Engineer: The target is an ArsR family transcriptional regulator from Zetaproteobacteria: MELLHLFKGLADPVRLRITHLLSQRDELCVCHLTDALSLPQSTVSRHLNTLRSSGLVQAERRGKWVYYCMAHANAHVDVLSALIRQSAIADEELQQDLENLNESIC

The starting design is an 85-residue minibinder: SNRRFRSEMRRLLRGVRKLPVPASVRRQRADLLKELIDDIEKAIRELRATPRSDHRARGRIRMRVAPVALRVLKRILQIIRELDS

Co-folded model of the target and the binder:
Amino acid sequence: MELLHLFKGLADPVRLRITHLLSQRDELCVCHLTDALSLPQSTVSRHLNTLRSSGLVQAERRGKWVYYCMAHANAHVDVLSALIRQSAIADEELQQDLENLNESIC
Amino acid sequence: SNRRFRSEMRRLLRGVRKLPVPASVRRQRADLLKELIDDIEKAIRELRATPRSDHRARGRIRMRVAPVALRVLKRILQIIRELDS
């Protein structure tokens, strides 16, 4: 059950791209994700809500900003993060997203 | 650590084995476990035999494993999408 929910969270092209970027950083805000992915903020926010509901990510409000990170306390999430990072080495789109994130000035 | 990563990966894959999937995808699950475990364990052994300062050699090992890891990840996600259909 729990593992199925995690995989359902990943089983969307956009959510896989978001999760990959979160796996590469301690935390990210929505603006960095929208810049890196070239997607509307409403689209990214909707997918972040789905990822949070699946148990893959968690959110923390700091004043008027919301930051997202992988849900580190779950051992399955730690392993999935490592698997996604290793897989991304061979995926051109995921590598491009990371390059765009590194260049983001948000 | 490599030991903790290996034990948690095996736990994750045991969870995948238990997913309520149709009989038609059960062989894919067995192939998934075998492929991932064999290649990751080989990569871990090679990394242990490679000095941590030898970034080029360690990078080459990761580059070799990455396509297998990607294939495994995509196959898991495809199985999940088929369960939703």

Where do they meet?

Analyst: On a mostly helical, largely nonpolar site. The binder's first helix lies against target L3, F7, V79 and L80. Its third helix runs from target Q86 and A90 across to F7 and A11, with salt bridges from binder K74 to target D91 and binder D84 to target K8. All structures and binding outcomes here are computed, with no experimental backing.

Engineer: Should S53G, in a binder loop, be considered a predicted gain-of-binding mutant?

Analyst: No, it is predicted to lose binding heavily. Binder S53 has no steady contact with the target, yet the mutant cannot be placed confidently. Glycine may loosen the loop leading to the third helix, but the contacts don't explain the loss.

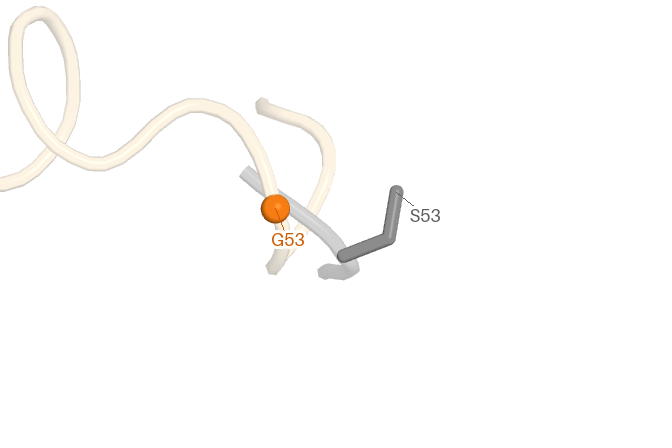
S53G is laid onto the earlier design's pose, with the old side chain gray and the new one orange; target residues, blue in the close-ups, are too distant to appear here. The close-ups each come from a single predicted structure, whose polar contacts are dashed; the description keeps to bonds found in a majority of the models.

Engineer: Tell me plainly whether L73M helps or harms predicted binding.

Analyst: It harms it in the model. Binder L73, on the third helix, rests against target I84, and with methionine there is no reliable bound arrangement. Both are nonpolar, so leucine's shorter, branched shape may be what suits this spot.

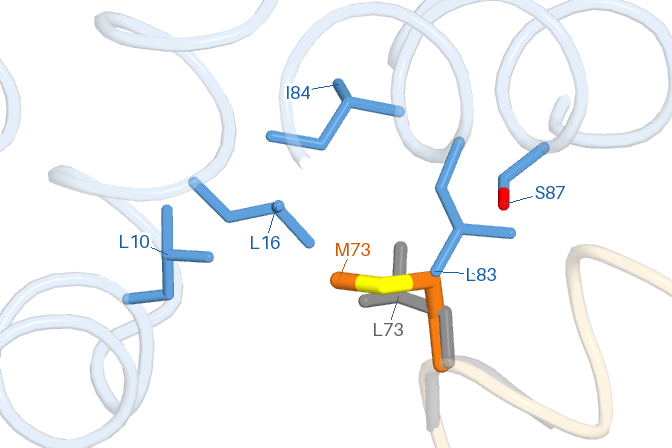
L73M is shown among target L10, L16, L83, I84 and S87.

Engineer: Is L12W expected to bind more strongly than the incumbent?

Analyst: No, it is predicted to be far weaker. Binder L12 fits from the first helix against target L3, F7 and L80, whereas the mutant's placement is uncertain. Tryptophan's double ring is probably too large for the space among those side chains.

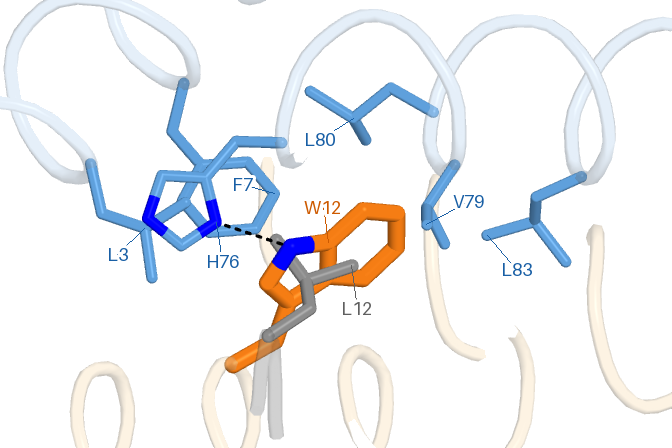
L12W is shown with target L3, F7, H76, V79, L80 and L83.

Engineer: Does the binder mutation L83A count as a predicted gain?

Analyst: No, as a large predicted loss. Binder L83, near the end of the third helix, only grazes target L4, yet alanine leaves the complex poorly defined. So light a contact hardly explains that; the leucine may also support the binder's own fold.

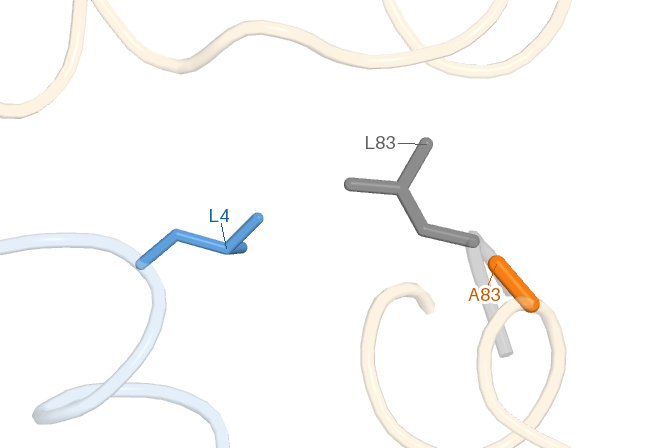
Binder L83A is shown beside target L4.

Engineer: Does L73F help or harm modelled binding?

Analyst: It harms it greatly in the model. Where binder L73 meets target I84, phenylalanine yields no dependable pose. With flexible methionine worse and a rigid ring far worse, I infer that this position has little room for anything beyond leucine's shape.

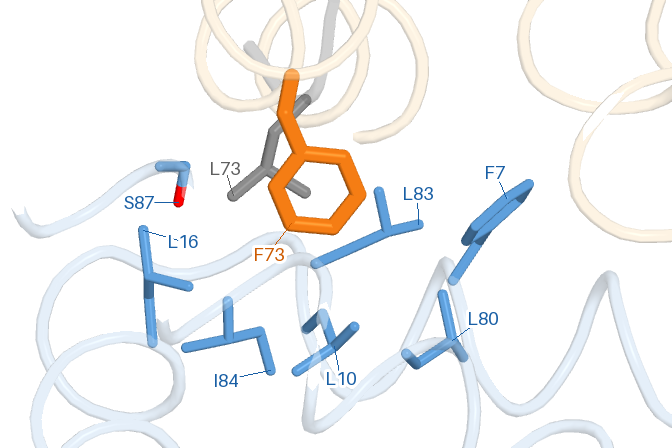
L73F is shown amid target F7, L10, L16, L80, L83, I84 and S87.

Engineer: Is L70I predicted to be stronger than the incumbent?

Analyst: No, its predicted binding is weaker. Binder L70, on the third helix, lies over target S87, A90 and D91, and the mutant has no convincing placement. Isoleucine is the same size but branches next to the backbone, which may disturb the helix or its fit.

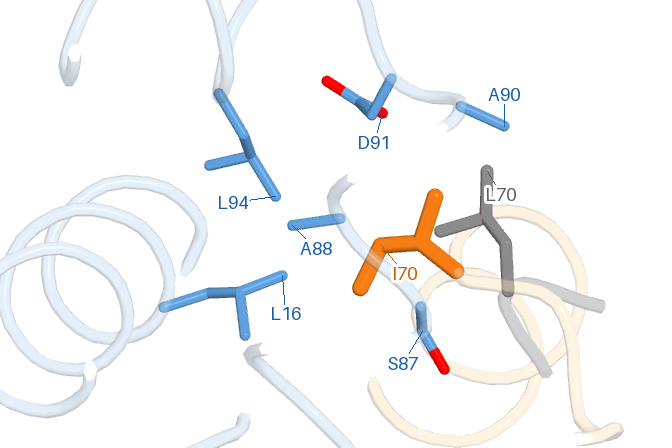
L70I is shown with nearby target residues including S87, A90 and D91.

Engineer: Should we regard R11M as a computed gain in binding?

Analyst: No, predicted binding is about neutral. Methionine leans on target H76 just as binder R11 does from the first helix, suggesting the charge is dispensable. Nearby, binder M9 loses touch with target V79. The starting design remains the incumbent.

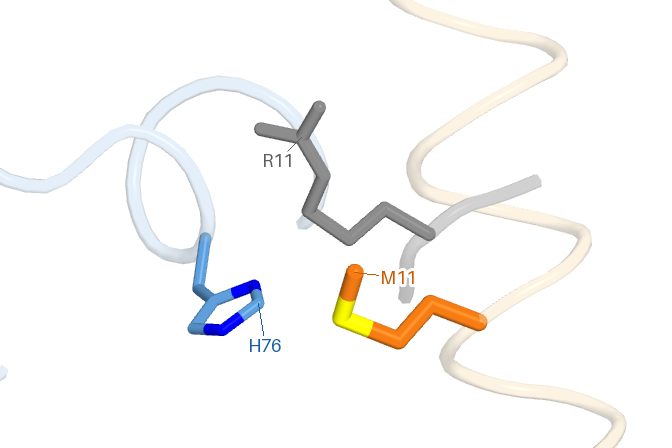
R11M is shown next to target H76.

Engineer: Plainly, does V25A help or harm predicted binding?

Analyst: It helps greatly in the prediction and becomes the incumbent. Neither valine nor alanine at this second-helix position steadily touches the target. Elsewhere, binder M9 gains target L83, and binder L19 gains target L3 and F7. Binder R62 loses its backbone hydrogen bond to target Q86, while binder V65 and A66 part from target Q86 and A90, respectively. The smaller side chain may let the helices resettle toward the nonpolar patch.

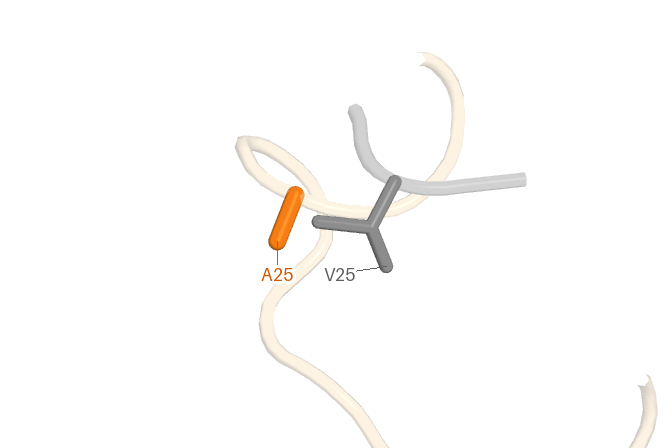
V25A is shown with no target residue close enough to draw.

Engineer: With V25A carried forward, is L70R a stronger binder in the model?

Analyst: No, it is predicted to be far weaker. Arginine keeps leucine's contacts with target A90 and D91, adds target S87 and forms a salt bridge with D91. Other third-helix contacts appear around target Q86 and A90, but binder A66 loses target S87, binder K74 loses target L16, and binder L77 loses target A11. That redistribution may outweigh the new charge pair in this background.

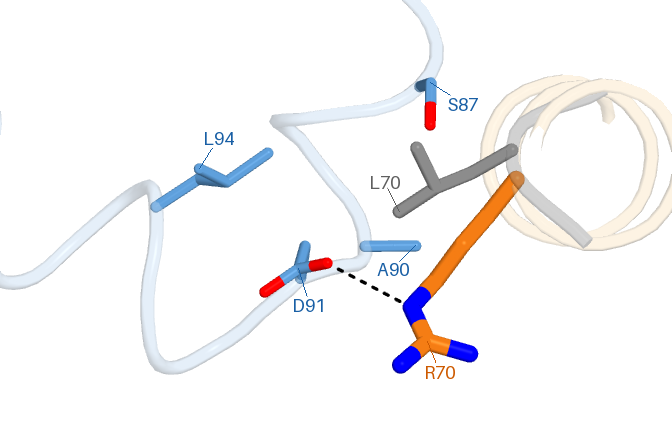
L70R is shown with target S87, A90, D91 and L94.

Engineer: Would P67M qualify as a predicted gain-of-binding mutant?

Analyst: No, computed binding falls sharply. Binder P67 sits against target A90, and the methionine mutant has no trustworthy pose. Proline can bend a helix, so it may shape this stretch, or methionine may simply be too long here.

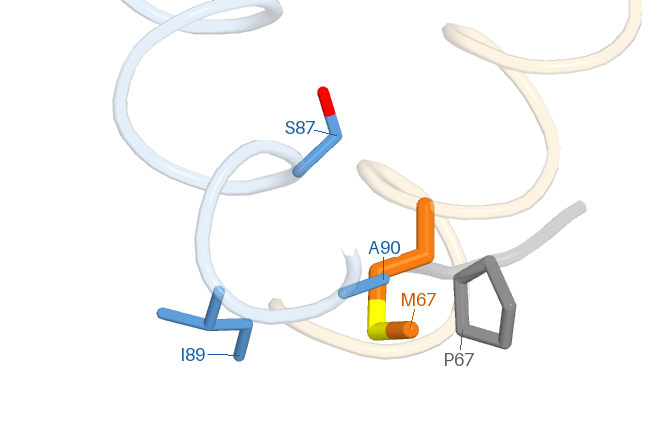
P67M is laid onto the earlier design's pose near target S87, I89 and A90.

Engineer: Is L77Y expected to help or harm binding?

Analyst: It is expected to harm it badly. Binder L77 nestles from the third helix against target F7, L10 and A11; with tyrosine, the binder's position is unresolved. A larger ring with a polar hydroxyl probably fits poorly into that nonpolar patch.

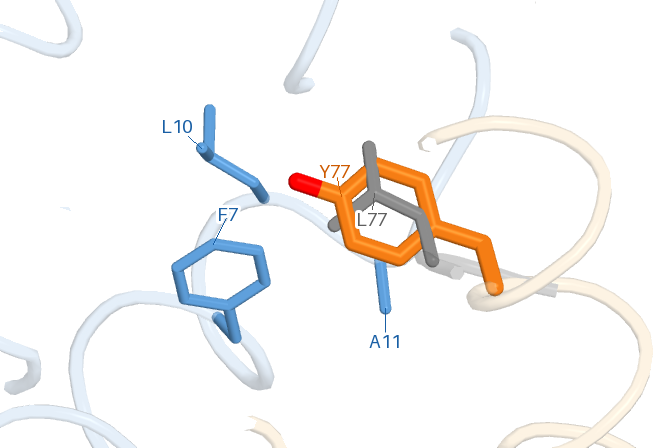
L77Y is laid onto the earlier design's pose beside target F7, L10 and A11.

Engineer: Does R29M come out as a stronger predicted binder than the incumbent?

Analyst: Yes, it is predicted to be stronger, making V25A/R29M the incumbent. Binder R29, on the second helix, has no steady target partner, while methionine reaches target F7. A flexible, uncharged side chain plausibly suits that aromatic ring. Binder F5 also gains target L83 and Q86, and binder R11 gains target V79, though binder M9, L12 and A66 lose target V79, H76 and S87, respectively.

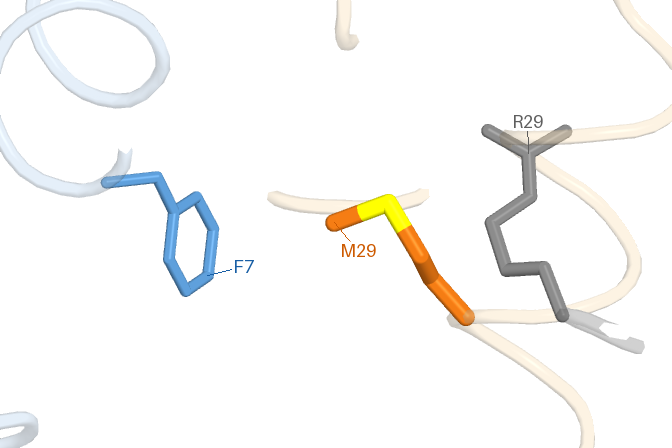
R29M is shown beside target F7.

Engineer: On this incumbent, should L70R be considered a predicted gain?

Analyst: No, modelled binding is about neutral, so leucine stays. Arginine still covers target S87, A90 and D91, trading a backbone hydrogen bond to S87 for a salt bridge with D91. This time no contacts are lost elsewhere. The mutation's cost apparently depends on its background, and the salt bridge brings no net gain in either.

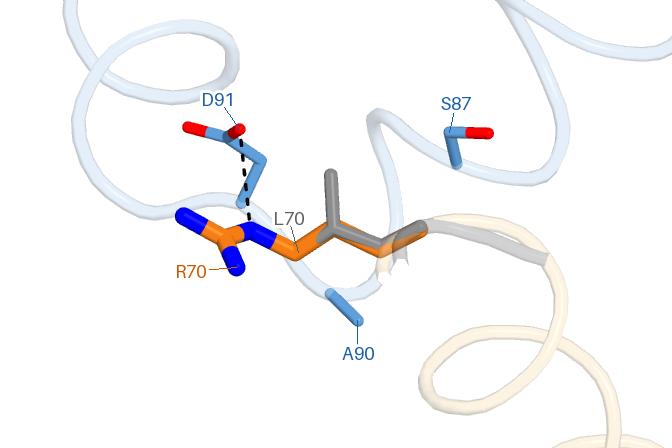
L70R is shown against target S87, A90 and D91.

Engineer: Tell me whether V16I helps or harms computed binding.

Analyst: Neither, really, in the prediction. Binder V16, on the first helix, touches target F7, and so does isoleucine. The extra carbon finds no new partner, and the incumbent keeps valine.

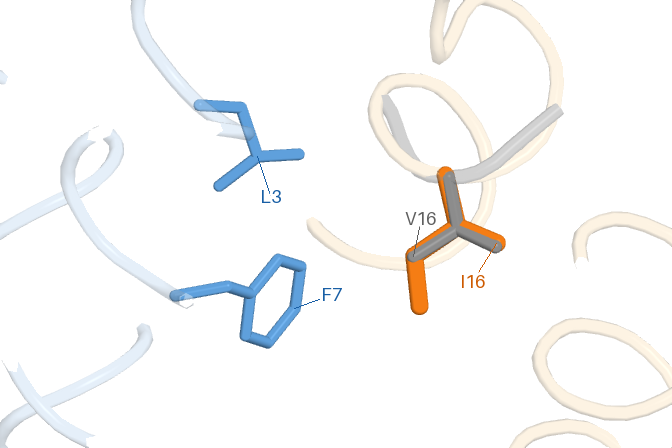
V16I is shown with target L3 and F7.

Engineer: Is I76L modelled as stronger than the incumbent?

Analyst: No, as roughly equivalent, and it isn't kept. Either side chain meets target F7 from the third helix, and in the mutant binder L12 also reaches that ring. Nonpolar coverage seems to matter more here than where the side chain branches.

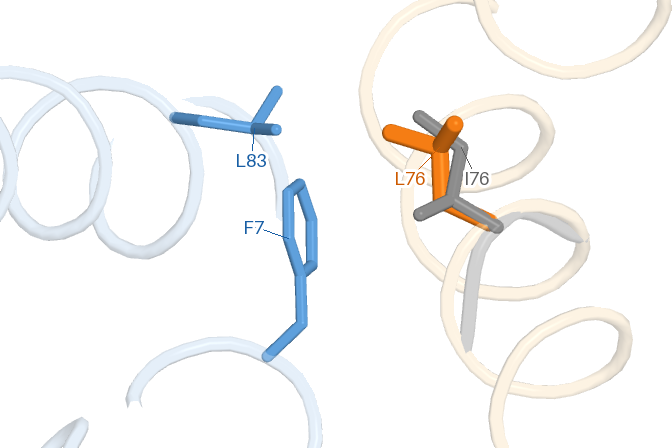
I76L is shown near target F7 and L83.

Engineer: Is P67N a gain-of-binding mutant in the predictions?

Analyst: No, predicted binding is essentially unchanged, so proline stays. Asparagine only brushes target A90, but binder M63 picks up that residue, while binder D84 loses its packing against target K8. Proline therefore looks replaceable, which points to methionine's length or character as the trouble with P67M.

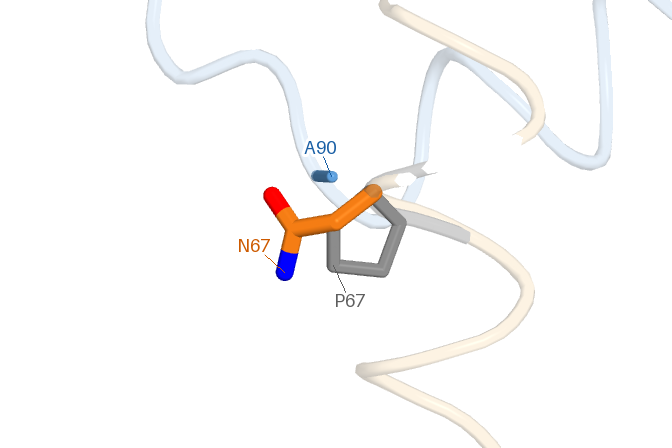
P67N is shown beside target A90.

Engineer: Does L19F help or harm the predicted interaction?

Analyst: Neither, by the model, and leucine is retained. From the loop after the binder's first helix, both residues cover target L3, L4 and F7. Binder L12 gains target F7 as binder V16 loses it, and binder R11 loses target V79. The ring appears to be accommodated by reshuffling its neighbours.

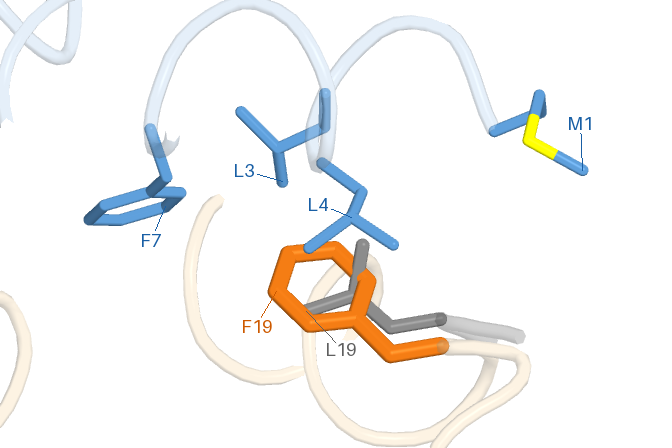
L19F is shown with target M1, L3, L4 and F7.

Engineer: Is D84M expected to be a stronger binder than the incumbent?

Analyst: No, its predicted binding is about equal, and it isn't adopted. At the end of the third helix, methionine still lies against target K8 but gives up aspartate's salt bridge, and binder L77 loses target A11. That charge pair seems dispensable, perhaps because packing along the lysine compensates.

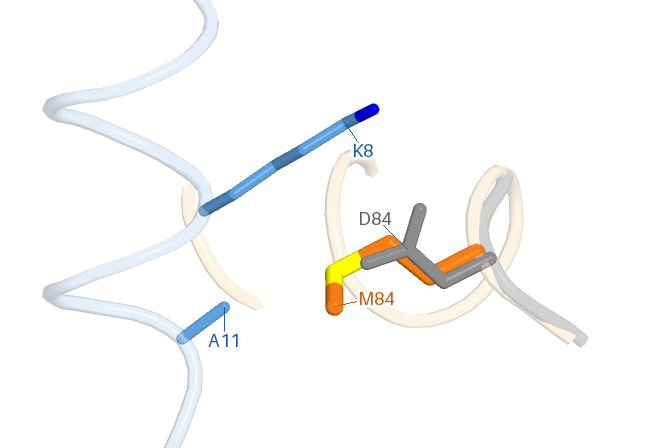
D84M is shown next to target K8 and A11.

Engineer: Which design is best overall?

Analyst: V25A/R29M, which has a confidently modelled interface and is predicted to bind far better than the start: SNRRFRSEMRRLLRGVRKLPVPASARRQMADLLKELIDDIEKAIRELRATPRSDHRARGRIRMRVAPVALRVLKRILQIIRELDS

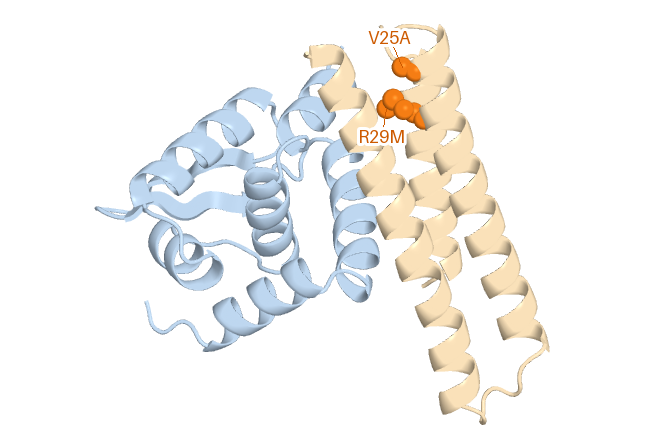
The final complex is shown with the target pale blue, the binder pale orange and the side chains changed by V25A/R29M as orange spheres.

Engineer: What does this target want from a binder?

Analyst: The predictions favor well-fitted nonpolar side chains around target F7, supplied by binder V16, L19, M29, I76 and I80, with a small alanine at binder position 25 apparently helping indirectly. Binder F5, M9 and L73 cover target L83. Leucine is favored at binder position 12, against target L3, V79 and L80; at 73, also against target I84; and at 77, against target L10, A11 and L16. Binder L70 covers target S87, A90 and D91, beside the salt bridge from binder K74.

Modelled binding tolerates the nonpolar swaps at binder positions 16, 19 and 76, methionine at 11 or 84, and asparagine at 67, without benefiting. The predictions argue against aromatic bulk at binder positions 12, 73 and 77, methionine at 67 or 73, and isoleucine at 70, where arginine is neutral at best. They also favor keeping binder S53 and L83 over glycine and alanine, however little those residues touch the target.